Target, a bacterial DNA/RNA non-specific endonuclease: MSDSAFDKTGKLKPNVKYKTGEFGYHGETDELGRLSRSHTDDLKISTKDRLPHKAKTPGKLKGDHAGHIFGDRFGGSADLDNIVSQLSSVNLSKFKKIENQWAKALKEVPPKSVKVDVKVNYKGNDVRPSSFEVLWKINGEPKRLKISNIK

Starting design, an 82-residue minibinder: MKNKNKKLIKYKLIFGDGEYPARVFDVIVIDDEDLENEILDATEEFLEKNEGKYGPEEEIDEIIKYLLKKGVILSSEFIKKI

A model of the two together, with the target as the first chain:
Amino acid sequence: MSDSAFDKTGKLKPNVKYKTGEFGYHGETDELGRLSRSHTDDLKISTKDRLPHKAKTPGKLKGDHAGHIFGDRFGGSADLDNIVSQLSSVNLSKFKKIENQWAKALKEVPPKSVKVDVKVNYKGNDVRPSSFEVLWKINGEPKRLKISNIK
Amino acid sequence: MKNKNKKLIKYKLIFGDGEYPARVFDVIVIDDEDLENEILDATEEFLEKNEGKYGPEEEIDEIIKYLLKKGVILSSEFIKKI
């Protein structure tokens, strides 16, 4: 029986590593039970229909979106093991720009390989991410971007 | 010259905020190798100036209006999807 990322109350367990989503992407939580890292050595394109996802994310501020770490088009989970509070500009633009690069690489002929590692940062004991550090490789070529999630 | 010869194409914009079904629009744009980034850059510009000002449905409508005002898209048509 694989361990769930969630306790019986539906909250993320602290200090766990889990697999999530259609393709078993890796997730991690920190000592406060916060989603702290999501990564895969083999990002993939999903062919499944879009699913509704959880809207009530930890620390959500007015105007925030419930944004995926690994997007819906990559088969990312629709649950809080992959969804966090994001500024709308982060969700609709900053994250989307790099996701578009990944999708383009994966759709080439022949497809390029894409590895992704997203570190989710928090200030102190906050439950809302303060920034995302996104590292990726397209055919082994590394890129890095830090995305601020605060005004 | 090059701009006079550029082709108009239909491009699909999809907006989702995590609380509502995604809103899908068909928009007419100039076929430009940077069109996707131009749309995203203008979207980001609007949102950074207006974060928290609108409800989720209204925000999407206001983004479309802004894209039209900037000339980044030339027309839009809502395509309802569930």
């Amino acid at each position: 029986m694989s361990d769930s990322a969630f306790d019986k109350t539906g909250k993320l367990k602290p200090n766990v590593k889990y697999k999530t989503g259609e393709f078993g992407y890796h997730g991690e939580t920190d000592e406060l039970g916060r989603l702290s890292r999501s990564h895969t050595d083999d990002l993939k394109i999903s062919t499944k229909d879009r699913l509704p996802h959880k809207a009530k994310t930890p620390g959500k501020l007015k105007g925030d979106h419930a944004g995926h770490i690994f997007g819906d088009r990559f088969g990312g989970s629709a649950d809080l093991d992959n969804i966090v509070s994001q500024l709308s500009s982060v969700n609709l633009s900053k994250f989307k720009k790099i996701e578009n690069q990944w999708a383009k690489a994966l759709k080439e002929v022949p497809p390029k390989s894409v590895k992704v590692d997203v570190k989710v940062n928090y200030k102190g004991n906050d439950v809302r991410p303060s920034s995302f550090e996104v590292l990726w490789k397209i055919n082994g070529e590394p890129k890095r971007l830090k995305i601020s999630n605060i005004k | 010259m090059k701009n006079k010869n550029k082709k108009l194409i239909k491009y699909k914009l999809i907006f989702g905020d995590g609380e509502y079904p995604a809103r899908v629009f068909d928009v007419i744009v100039i076929d430009d190798e940077d069109l996707e980034n131009e749309i995203l850059d203008a979207t980001e510009e609007f949102l950074e100036k207006n974060e928290g000002k609108y409800g989720p449905e209204e925000e999407i409508d206001e983004i479309i209006k802004y894209l039209l005002k900037k000339g980044v898209i030339l027309s839009s048509e809502f395509i309802k999807k569930i």

The site combined a lysine-rich helical surface, from target S88 to N100, with a strand carrying H65 and A66 and loops carrying R50 and K60. The binder's first helix lay against the helical surface, while the loop after its first strand paired backbones with target A66. Structures and effects on binding were all computed, not measured. Each mutant was made from, and compared with, the best design so far, called the parent.

G52Q, in the binder loop after the first helix, was predicted to be neutral. Glycine had only grazed target K62 and G63, whereas glutamine lay against K62 and hydrogen-bonded to its backbone. The added contact brought no net advantage, and the parent was retained.

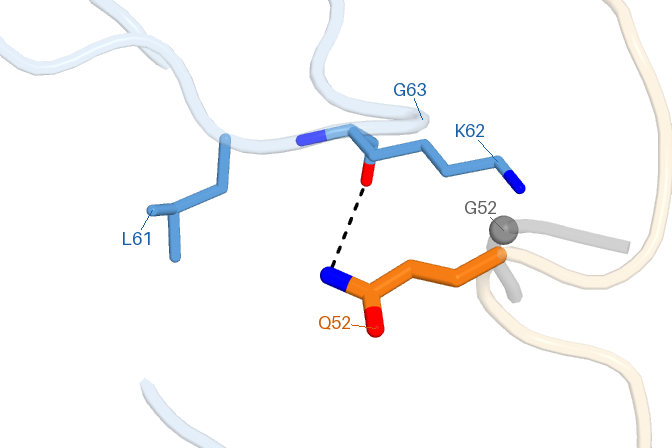
Binder G52Q, with the old residue in gray, the new one in orange, and target L61, K62 and G63 in blue. In every panel, a dashed line is a polar contact in that particular model; the text goes by what most predictions agree on, which may be fewer bonds.

L47F, in the first helix, underperformed in silico and was dropped. Leucine had nestled against target S88, S89 and L92, and the mutant could not be placed reliably on the target. The aromatic ring may have been too bulky, although there were no dependable contacts to confirm it.

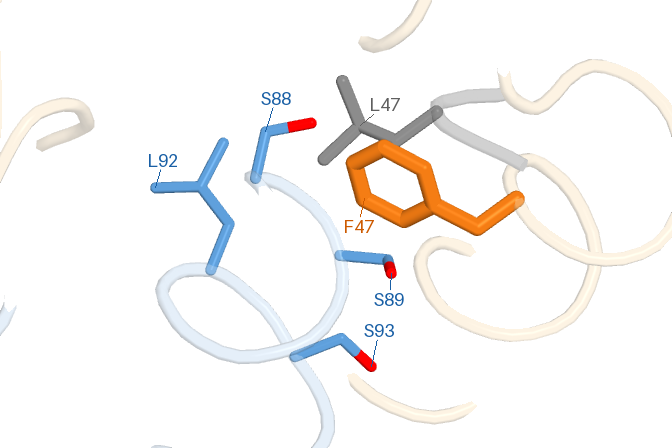
Binder L47F with target S88, S89, L92 and S93.

G16D, in the loop after the first strand, increased predicted affinity and became the parent. The residue's backbone hydrogen bond switched from target N91 to R50. A carboxylate near that arginine was plausibly favorable, though no salt bridge appeared in this model.

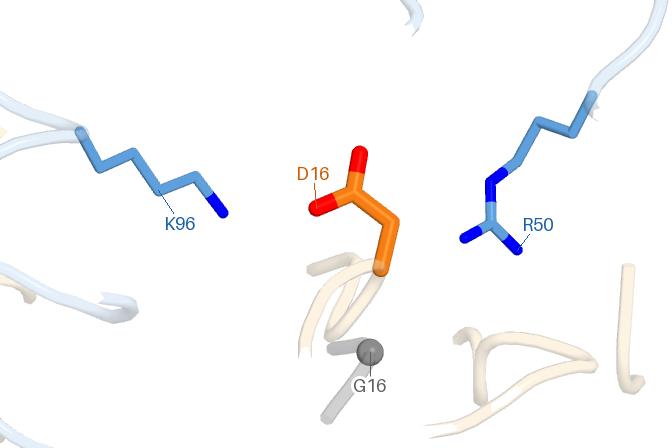
Binder G16D with target R50 and K96.

With E44V, in the first helix, the modelled interface deteriorated sharply. Glutamate had hydrogen-bonded to target S93 and formed salt bridges with K94 and K97; valine kept only packing against K94. Losing that polar network probably outweighed gains elsewhere, including a salt bridge from binder D16 to target R50. E44 stayed.

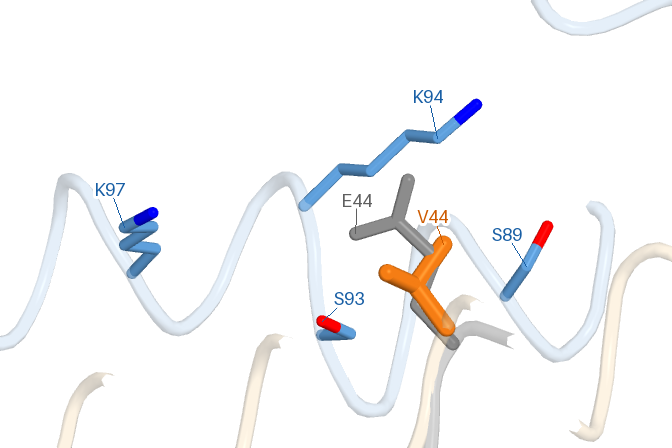
Binder E44V beside target S93, K94 and K97.

E36K, earlier in the same helix, was predicted to be deleterious and was discarded. Both side chains merely brushed target N100, so direct contacts did not explain the result. Reversing the charge near a lysine-rich surface was one possible cause.

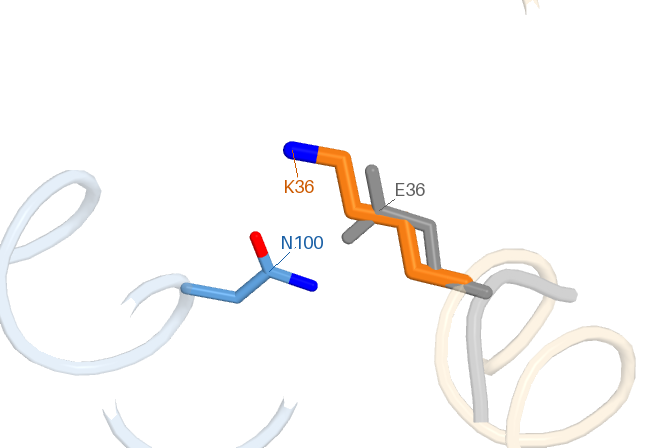
Binder E36K and target N100.

E59Q, in the second helix, left predicted affinity essentially unchanged and was not adopted. Glutamine preserved the glutamate's hydrogen bonds to target H65 and S88, suggesting that hydrogen bonding mattered more here than negative charge.

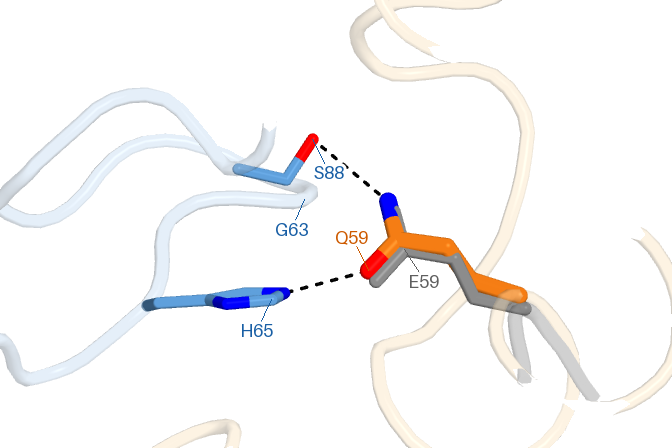
Binder E59Q with target G63, H65 and S88.

Y20D, E59L and I82Q together decreased predicted affinity, and none was kept. In the binder loop, aspartate gave up the tyrosine's packing against target L51 and P52. Leucine at position 59 could not hydrogen-bond to target H65 or S88, while residue 82, in the third strand, kept its backbone bond to target R50. The cost could not be assigned to one mutation.

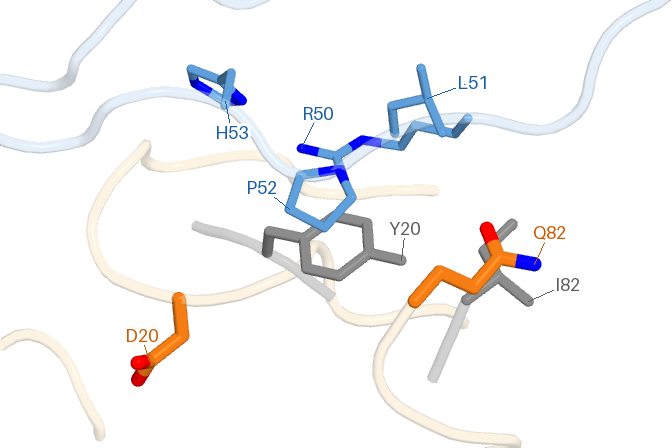
Binder Y20D and I82Q with target R50, L51, P52 and H53.

The combination of L40F, E48F and E51R was predicted to be strongly deleterious and was rejected. In the parent's first helix, L40 had rested against target K96 and K97, and E48 had paired with target K94. Just beyond the helix, binder E51 had contacted target L87, S88 and K151. The mutant had no reliable binding arrangement, leaving added bulk and altered charge as inseparable possibilities.

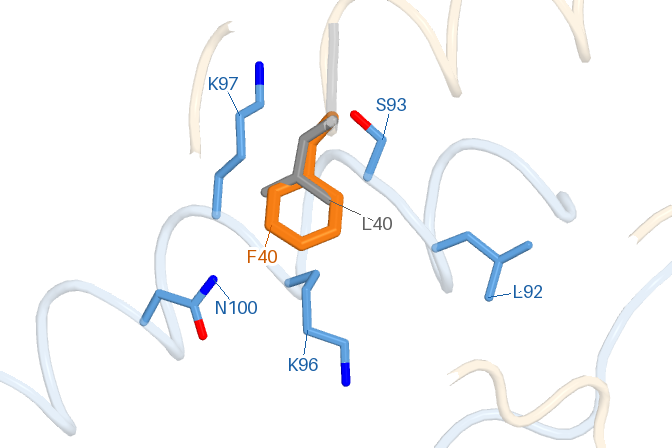
Binder L40F among target L92, S93, K96, K97 and N100.

Y20G greatly improved the modelled interface and was carried forward. The loop lost tyrosine's packing against target L51 and P52, and glycine made only glancing contact with target R50. Elsewhere, binder D16 gained a salt bridge to R50, and binder E59 lost its bond to target S88. Glycine's backbone freedom, which the earlier aspartate lacked, may have let the loop settle around the arginine.

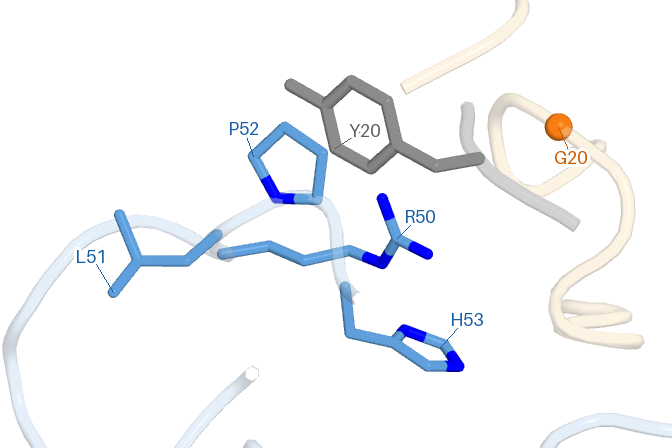
Binder Y20G with target R50, L51, P52 and H53.

The mutant carrying D17T, E51V and P56H outperformed the parent in silico and replaced it. T17 preserved the loop's packing against target H65 and backbone pairing with A66. V51 surrendered hydrogen bonds to target S88 and packing against L87, but still touched K151 and removed a negative charge from beside target D64. In the second helix, H56 hydrogen-bonded to the D64 backbone, where proline had made no lasting contact. Both the charge relief and the new bond may have helped, but neither was isolated.

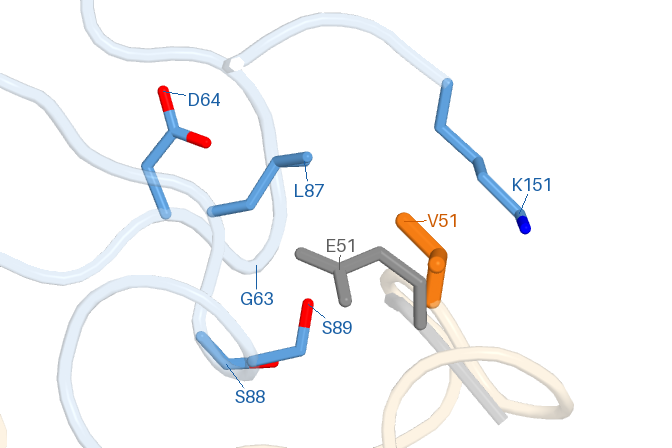
Binder E51V with target D64, L87, S88 and K151.

Predicted affinity decreased with G18M, so the loop glycine stayed. It had only skimmed target H53, A55 and A66, whereas methionine packed against H53, A66 and H68. However, binder T17 lost its backbone pairing with A66, binder F15 left target L92, and binder D16 approached the like-charged target D72. Accommodating the side chain apparently displaced the loop.

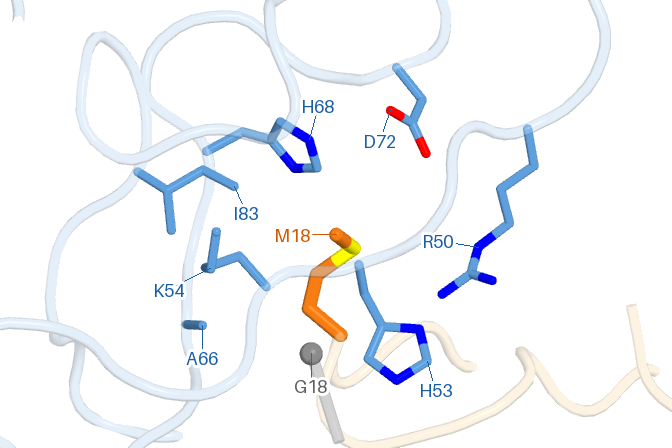
Binder G18M with target H53, A66, H68 and D72.

L47P, G52Q and E59I together made the modelled interface deteriorate severely and were discarded. P47 lost the packing against target S88, S89 and L92, I59 lost the hydrogen bond to target H65, and Q52 scarcely reached target K62 and K151. Proline, which lacks a backbone NH, may also have disrupted the first helix, but individual contributions were unresolved.

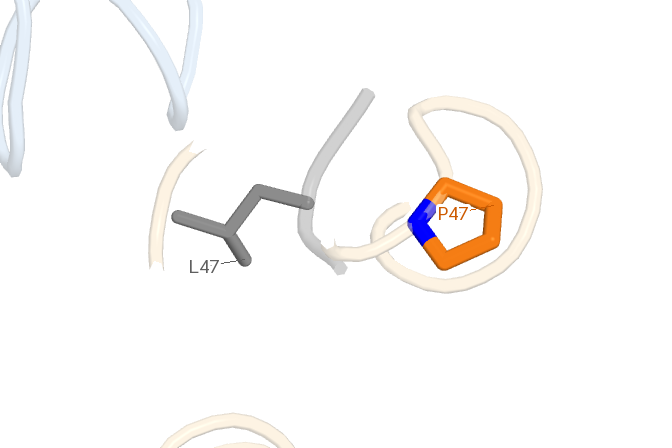
Binder L47P, with the old binder laid onto the new pose and no target residue near enough to draw.

E44D was predicted to be neutral, and the parent stood. The shorter acid kept packing against target S93 and K94 and the K94 salt bridge, but lost the S93 hydrogen bond and K97 bridge. Set beside E44V, this suggested that an acid facing K94 was the key feature, although new contacts elsewhere, such as binder N37 against target K97, may have compensated.

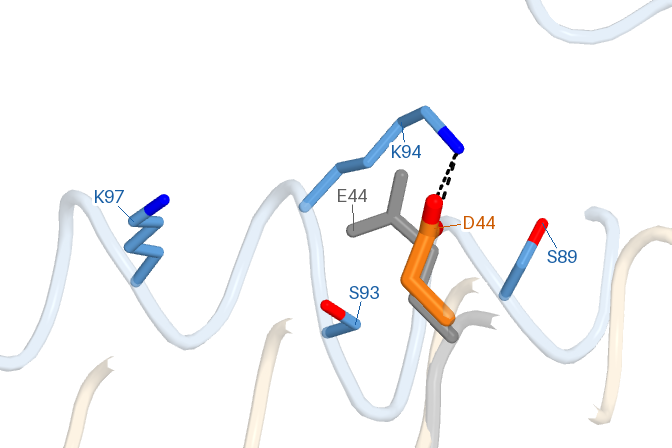
Binder E44D beside target S93, K94 and K97.

I14V, A22V and L47Y jointly underperformed in silico and were not kept. In the binder strands, V14 retained the backbone bond to target K96 and added packing against R50, while V22 largely lost alanine's contact with that arginine. Y47 kept leucine's partners and also reached target H65. Elsewhere, binder F15 and E48 lost packing and I82 lost its bond to target R50, with no single mutation clearly responsible.

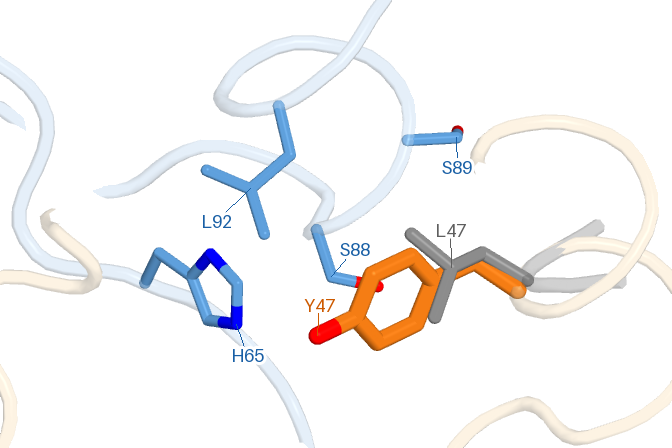
Binder L47Y with target H65, S88, S89 and L92.

With G18L, E19N and E59A, predicted affinity decreased steeply, and the parent was retained. L18 packed against target H53, A66, G67 and H68, but, as with methionine, the binder's T17 backbone pairing and F15 packing disappeared. N19 replaced a salt bridge to target K60 with a hydrogen bond, and A59 no longer reached target H65. Any of these changes could have contributed.

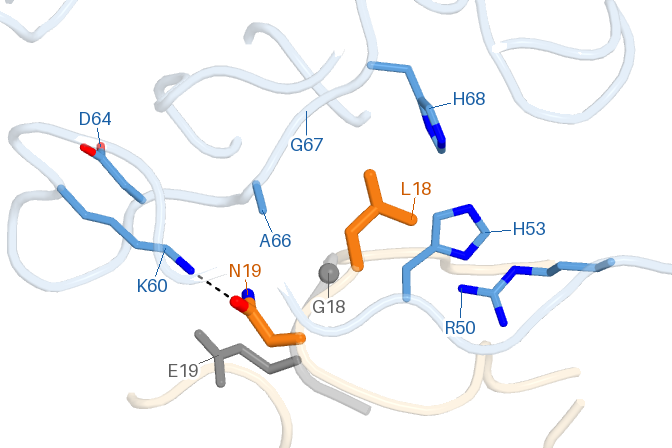
Binder G18L and E19N with target H53, K60, A66, G67 and H68.

E59R was predicted to be highly deleterious and was dropped. Arginine hydrogen-bonded to the backbone of target G63 instead of to H65. Because glutamine had been tolerated, the likely problem was the lost histidine bond or the long, positive side chain, rather than removal of the acid.

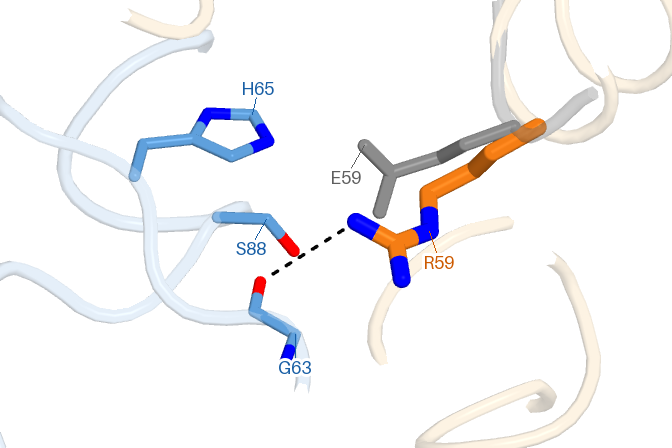
Binder E59R with target G63, H65 and S88.

L47Y alone underperformed in silico by a wide margin, so leucine stayed. Tyrosine again added target H65 to the contacts with S88, S89 and L92, while binder F15 lost its packing against L92 and binder E48 against S89. Together with L47F, this suggested that an aromatic ring here crowded its neighbors.

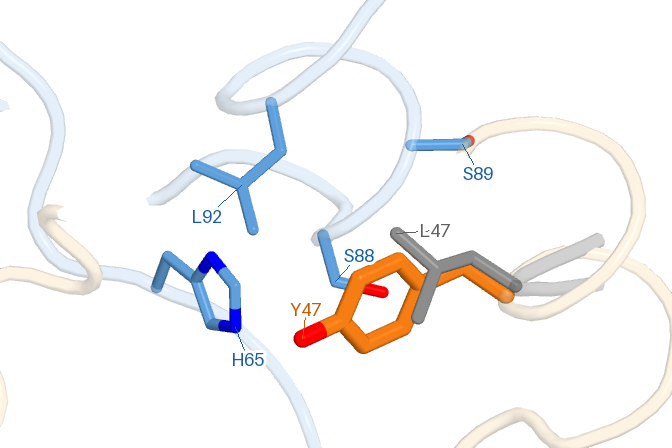
Binder L47Y among target H65, S88, S89 and L92.

The modelled interface deteriorated greatly with E59Y, which was rejected. Tyrosine found no stable contact to replace the bond to target H65. Binder F15 also left target L92, and binder D16 neared target D72, hinting that the disturbance spread to the loop.

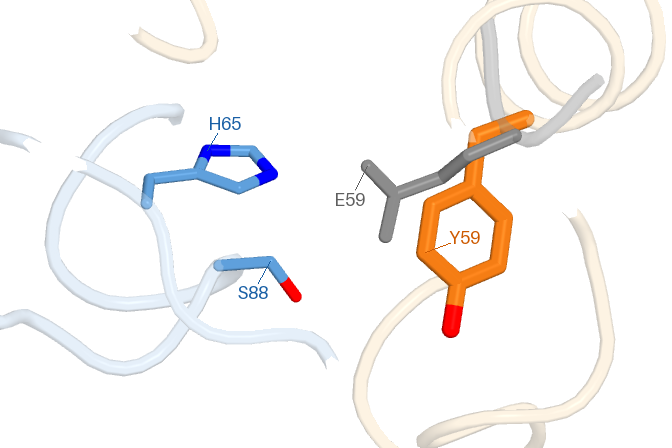
Binder E59Y with target H65 and S88.

The best design overall carried G16D, D17T, Y20G, E51V and P56H. It far outperformed the starting design in silico, and its interface was predicted with confidence.

Final design: MKNKNKKLIKYKLIFDTGEGPARVFDVIVIDDEDLENEILDATEEFLEKNVGKYGHEEEIDEIIKYLLKKGVILSSEFIKKI

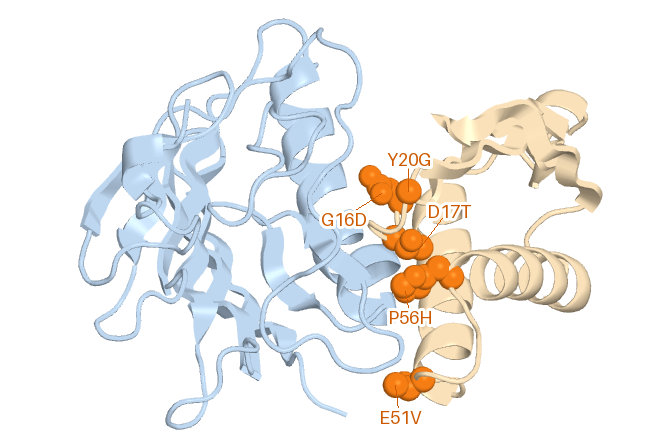
The final complex, with the target in pale blue, the binder in pale orange, and side chains that differ from the start as orange spheres.

Against this target, the predictions favored an acidic first helix facing the lysines. Binder D41, E44 and E48 formed salt bridges with target K94 or K97, and either acid served at position 44. Binder L40 and L47 supplied aliphatic packing, with F15 joining L47 against target L92. In the binder loop, the models favored aspartate at 16 near target R50 and glycines at 18 and 20, while residue 17 paired backbones with target A66 and E19 met target K60. Binder position 59 was best served by glutamate or glutamine hydrogen-bonding to target H65. Binder T17, V51 and H56 were supported only as a set.

The predictions argued against aromatics at binder position 47, valine at 44, lysine at 36, bulk at 18, and side chains at 59 that abandoned target H65. Extra packing at 18 or 47 was disfavored when it came at the expense of neighboring contacts.